This site on a putative pre-16S rRNA nuclease from the Patescibacteria group posed a problem of mixed chemistry. Its helices, a short stretch of strand and nearby loops placed nonpolar side chains beside acidic and basic ones, so a binder had to cover greasy surface while accommodating charges. The starting design was a helical minibinder of 63 residues. All structures and binding outcomes here were computational predictions, and none was measured in an assay.

Target sequence: MRILAIDYGQKKVGVALATSQLAEPYKVIRFTSSKTLVKELGKIIEEEQIEKLIIGVSEGKIGEESKRFGEKLKIQFKLPLSFQDETLTTQEAQKLSFEAGIKRKKRKKLEDAFSAALILQAYLDSK

Starting binder: SESEKVKKRLYKKFKKIADNADITEEQKKKLKEKAKINLDKADSIKQAKKVFILYKFAVLILQ

The predicted pose of the binder on its target:
Amino acid sequence: MRILAIDYGQKKVGVALATSQLAEPYKVIRFTSSKTLVKELGKIIEEEQIEKLIIGVSEGKIGEESKRFGEKLKIQFKLPLSFQDETLTTQEAQKLSFEAGIKRKKRKKLEDAFSAALILQAYLDSK
Amino acid sequence: SESEKVKKRLYKKFKKIADNADITEEQKKKLKEKAKINLDKADSIKQAKKVFILYKFAVLILQ
Repeated sequence: MRILAIDYGQKKVGVALATSQLAEPYKVIRFTSSKTLVKELGKIIEEEQIEKLIIGVSEGKIGEESKRFGEKLKIQFKLPLSFQDETLTTQEAQKLSFEAGIKRKKRKKLEDAFSAALILQAYLDSK
Repeated sequence: SESEKVKKRLYKKFKKIADNADITEEQKKKLKEKAKINLDKADSIKQAKKVFILYKFAVLILQ
């Protein structure tokens, strides 16, 4: 099953992909409008033949926004959707990247893709 | 043990990814060495998978 996970943010999203039981960081999409973001995600969904969406959710307003965004994607692309708690995965991604000695500038550019992969892996492990 | 079998499979898979990556031989050597050490330290299959994802992320960054 080909699964796409999204670490939603207001100005950028991290994207991860799984084609097996192991998640992979894929990319970070920076955007200025929801319409542009949905278009870029649609390209990935088609190219990678995605069959399921995972949306990371946290507490508070950003978590509520992530849920609304996820429901929009479910309707637009007619794909099954699940929400995955991301409260600890962002902090864990930062800690692990720092401990691995990855340079701060390169790390920050792509770190959200790593966070999305941890979200996706947590989903895969829960099944 | 099942945990040690999974760690060996993950390391073997990582070596293949690193060897095929567009990065320097020095980078391949260092990443493989670090991945081995940290996979061995993992105290669960779940943690071993996170270590694998971390080092795949490191390859992505360096390319």

The binder lay against the site mainly through its third helix, with L10 and K13 of its first helix also touching the target. Each round made a substitution in the baseline, the best design up to that point, and was compared with it.

## Round 1: K49->W

The predicted effect of K49->W on binding was detrimental. The binder's K49 had rested against target L22 and Q121 and formed a salt bridge with target D125. Tryptophan brought bulk but no charge, and the variant could not be placed reliably on the target. The lysine was kept.

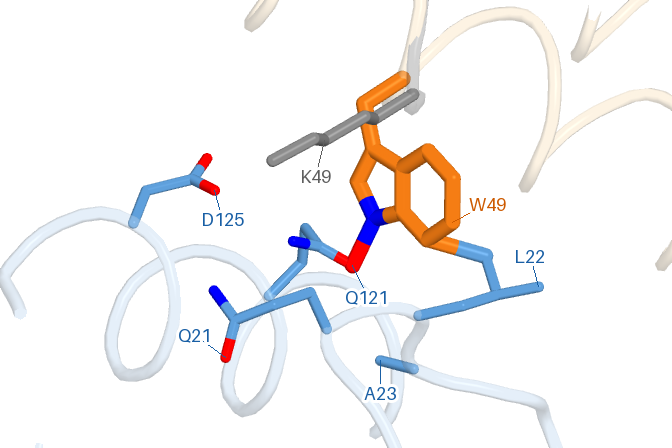
K49->W near target L22, Q121 and D125, with the old side chain gray, the new one orange and target residues blue. These views use one predicted model apiece and draw its polar contacts as dashes; some don't hold up in repeat predictions, and the text doesn't count them.

## Round 2: K49->S

The K49->S variant was a weaker predicted binder than the baseline. Serine was probably too short to span the distance to target Q121 and D125, and again the complex was uncertain. With both a large and a small replacement faring worse, crowding alone seemed an unlikely explanation.

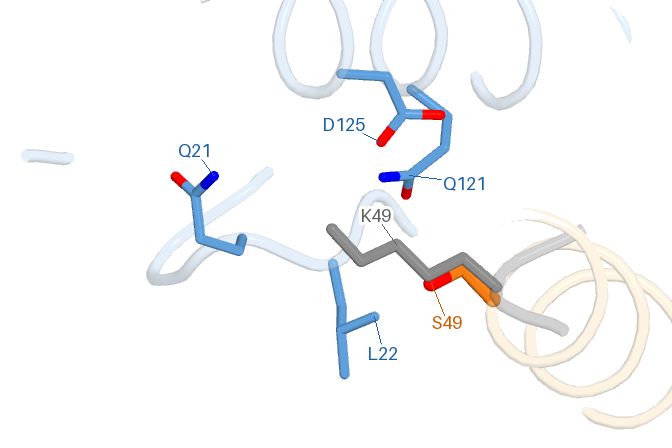
K49->S with target L22, Q121 and D125.

## Round 3: F57->Y

F57->Y was judged inconsequential for predicted binding. The binder's F57 sat among target P25, I102, L110, E111 and F114. Tyrosine preserved those contacts and added a hydrogen bond to the backbone of target R107. That bond may only have repaid the cost of taking the hydroxyl out of water. Phenylalanine stayed.

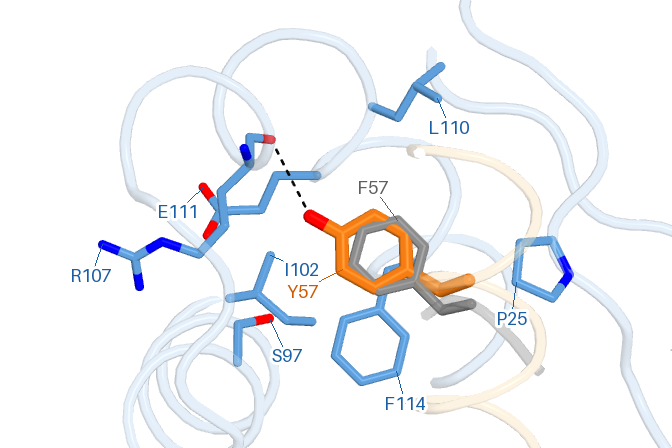
F57->Y among target P25, I102, R107, L110, E111 and F114.

## Round 4: K49->Y

K49->Y was predicted to destabilize the complex. Tyrosine could in principle donate a hydrogen bond to target D125, but no dependable binding arrangement emerged. Tryptophan, serine and tyrosine all lacked lysine's positive charge and flexible chain, suggesting that one or both mattered here.

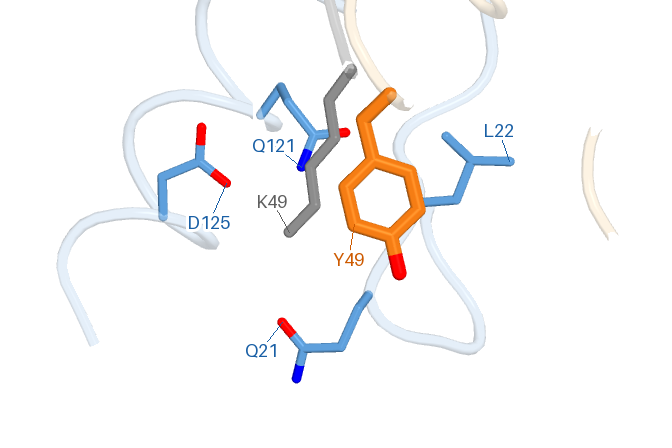
K49->Y beside target L22, Q121 and D125.

## Round 5: I53->M

With I53->M, predicted binding weakened. The binder's I53 lay at the center of the interface, against target A23, P25, F114 and Q121. Methionine was also nonpolar, but longer, unbranched and more flexible, and may have filled this space less snugly. Its contacts could not be established, and isoleucine was retained.

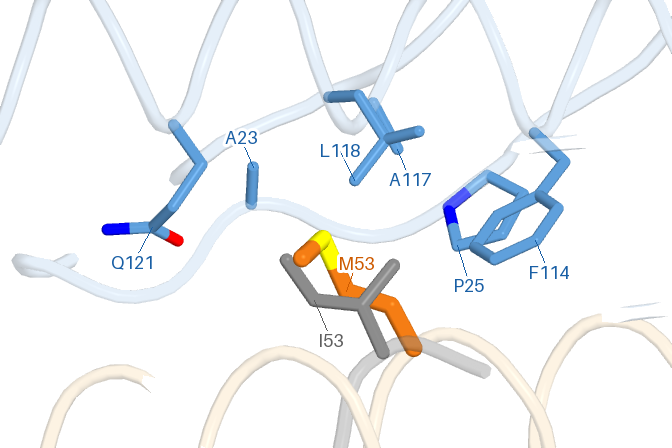
I53->M with target A23, P25, F114 and Q121.

## Round 6: I53->L

The effect of I53->L on computed binding was unfavorable, and the variant's position on the target was uncertain. Leucine has the same atoms as isoleucine but branches one carbon farther from the backbone. The surface around target A23 and F114 therefore seemed sensitive to shape as well as hydrophobicity.

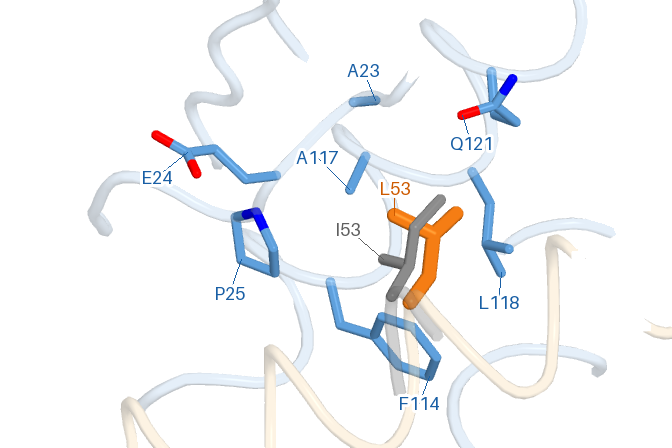
I53->L with target A23, P25, F114 and Q121.

## Round 7: K56->L

The K56->L variant was a stronger predicted binder than the baseline. The binder's K56 had formed a salt bridge with target E24. Leucine gave that up, but still touched E24 and also reached target P25. Covering the nonpolar proline ring plausibly outweighed the lost ion pair, since exposed salt bridges compete with water. This variant became the baseline.

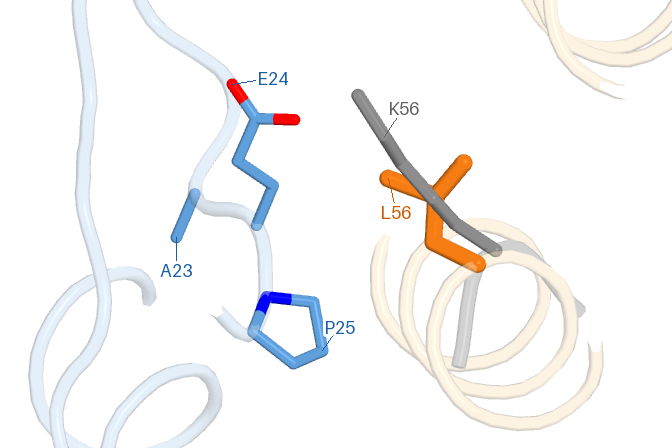
K56->L beside target E24 and P25.

## Round 8: I61->K

I61->K was judged strongly detrimental to predicted binding. The binder's I61 had nestled against target I102, K106 and L110. Lysine would have brought a positive charge to nonpolar surface bordered by target K106 and R107, so burial of that charge and repulsion were both plausible penalties. The variant had no reliable placement and was dropped.

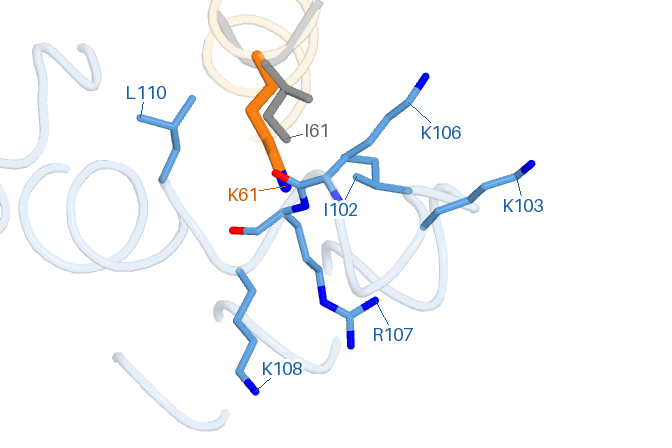
I61->K, laid onto the earlier design's pose, near target I102, K106, R107 and L110.

## Round 9: I53->F

I53->F was predicted to destabilize the complex severely, and the docking was left unresolved. A rigid ring was probably too large for the space isoleucine occupied between target A23, F114 and Q121. Together with methionine and leucine, it pointed to a close steric fit at binder position 53.

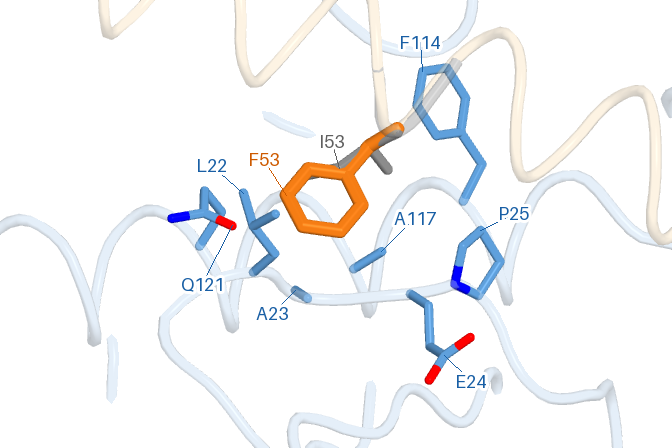
I53->F, laid onto the earlier design's pose, near target A23, P25, F114 and Q121.

## Round 10: L56->R

With L56->R, predicted binding improved. Arginine kept leucine's contacts with target E24 and P25 and restored the salt bridge to E24, apparently combining the advantages of leucine and lysine. Elsewhere, binder K46 gained contact with target D125, while binder I53 lost target P25 and gained L118. R56 was carried forward.

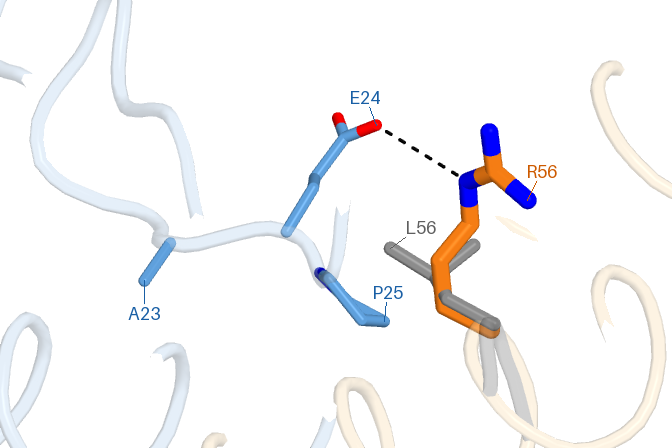
L56->R beside target E24 and P25.

## Round 11: F52->L

The predicted effect of F52->L on binding was neutral. Like phenylalanine, leucine at this binder position leaned on target L22, suggesting that an aromatic ring was dispensable. Contact with target P25 passed from binder R56 to I53 without evident cost. The baseline kept F52.

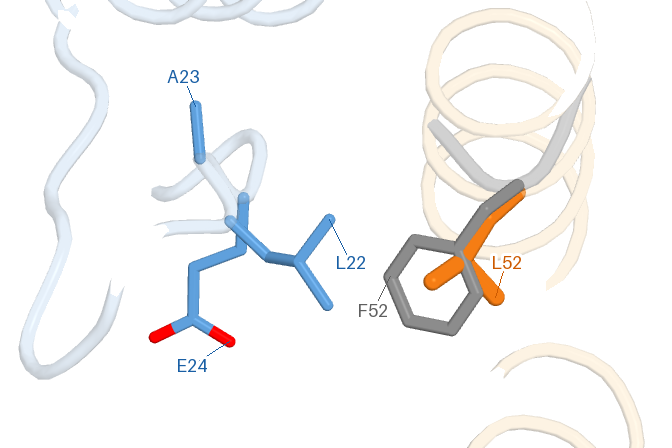
F52->L next to target L22 and E24.

## Round 12: K50->D

The K50->D variant was a much weaker predicted binder than the baseline. The binder's K50 had touched target L118 and formed a salt bridge with target E92. The short aspartate only grazed L118, and its negative charge was probably repelled by E92. Binder K46 also lost target D125, and binder I53 lost target A23. Lysine remained.

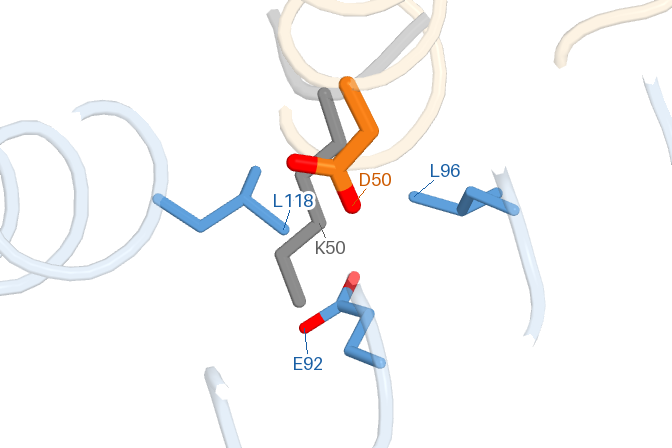
K50->D with target E92, L96 and L118.

## Round 13: L10->V

L10->V was judged highly beneficial for predicted binding. Both side chains, on the binder's first helix, touched target L22, so the direct contact did not explain the gain. Elsewhere, binder K13 gained a hydrogen bond to target S20, binder F52 reached target E24, and binder I53 reached target A117. The smaller valine may have let the helices settle closer to the target. This variant became the baseline.

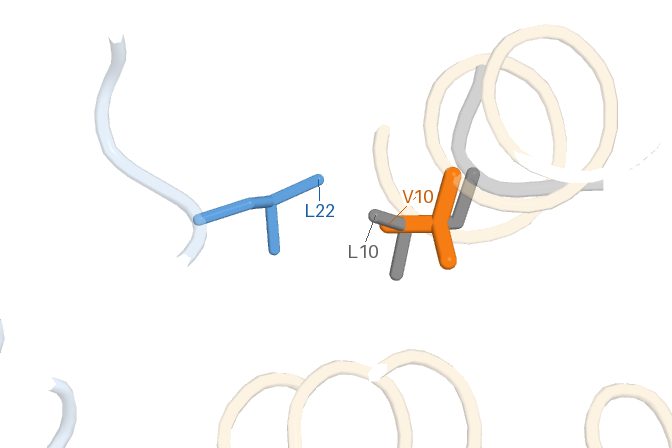
L10->V against target L22.

## Round 14: F57->V

F57->V was predicted to destabilize the complex. Valine still touched target P25 and F114 but lost I102, R107, L110 and E111. Binder V10, I53 and R56 also lost contact with target L22, L118 and E24, respectively. Since tyrosine had been tolerated, the pocket seemed to need the reach of a large side chain. F57 stayed.

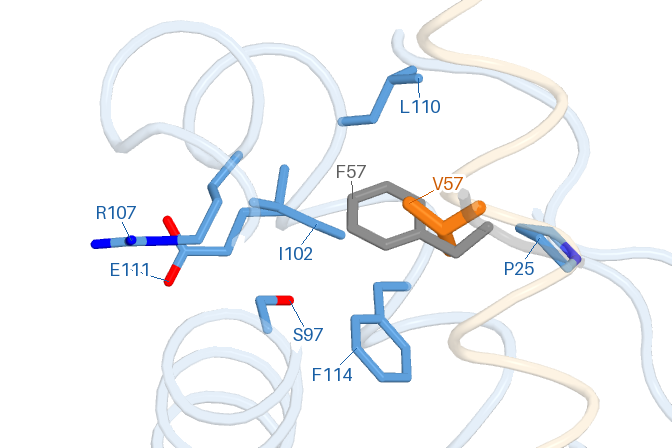
F57->V among target P25, I102, R107, L110, E111 and F114.

## Round 15: F52->Q

With F52->Q, predicted binding weakened sharply. The binder's F52 had covered target L22 and touched E24, whereas the glutamine variant could not be positioned with confidence. Leucine had sufficed on an earlier baseline, so the likely trouble was a polar amide against nonpolar L22. The substitution was discarded.

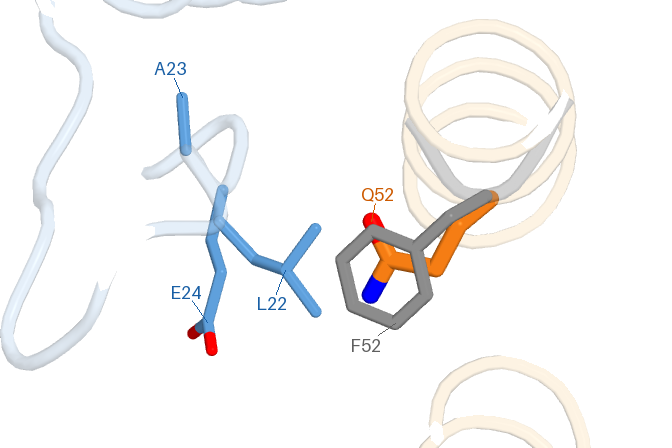
F52->Q next to target L22 and E24.

## Round 16: A58->T

The effect of A58->T on computed binding was negligible. Alanine and threonine at this binder position both merely brushed target I102, so the added bulk and hydroxyl apparently had little to engage. Alanine was kept.

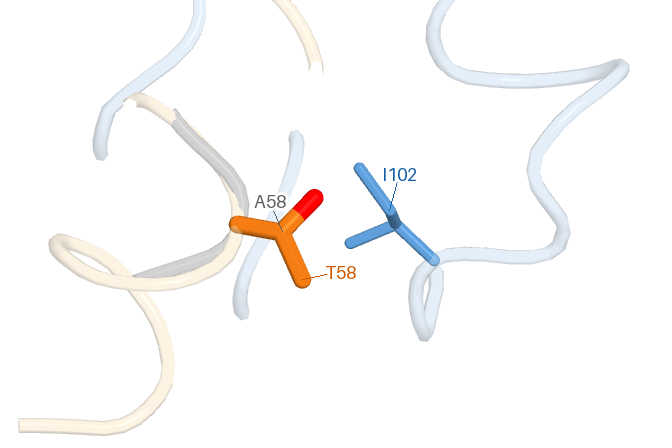
A58->T near target I102.

## Round 17: R56->Y

The R56->Y variant was a weaker predicted binder than the baseline. Tyrosine still touched target E24 and P25 but could not form the salt bridge, and binder F57 lost its contact with P25. As with leucine, contact without charge seemed to offer less than arginine did. R56 stayed.

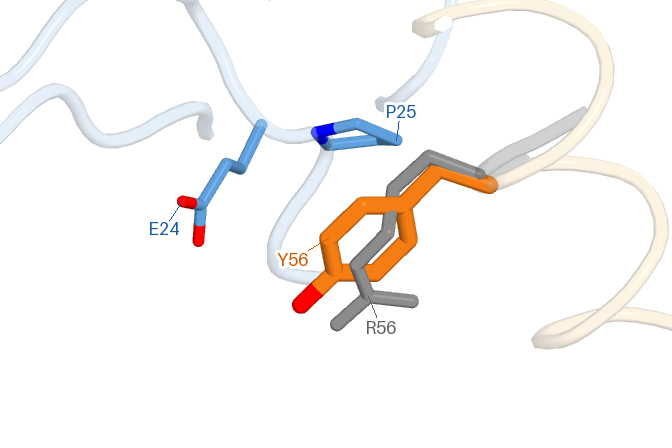
R56->Y beside target E24 and P25.

## The final design

The best design carried L10->V + K56->R, the latter reached by way of leucine. It was predicted to bind far better than the starting design, and its interface was modelled with confidence.

Final binder: SESEKVKKRVYKKFKKIADNADITEEQKKKLKEKAKINLDKADSIKQAKKVFILYRFAVLILQ

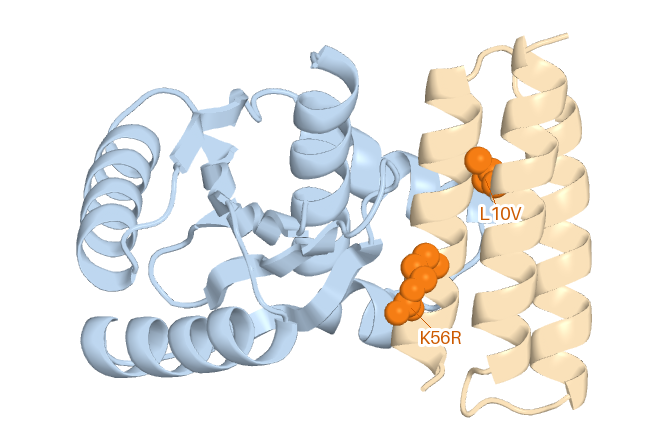
The final complex, with the target pale blue, the binder pale orange and the side chains that differ from the start as orange spheres.

## What this target wanted

The predictions favored a closely fitted nonpolar core on the binder's third helix. Position 53 preferred isoleucine against target A23 and F114, position 57 a large aromatic ring between target P25, L110 and F114, and position 61 isoleucine over lysine beside target I102. Binder L54 and L60 also contacted the target but were never varied. Around target L22, the predictions favored phenylalanine or leucine at binder position 52 and valine over leucine at position 10.

At the edges, they favored long, positive side chains facing the target's acids: binder K49 at D125, K50 at E92, and R56 at E24, where arginine also reached P25. The changes to avoid were uncharged replacements for K49 or R56, an acid at 50, a polar residue at 52, a different shape at 53, a small side chain at 57 and a positive charge at 61.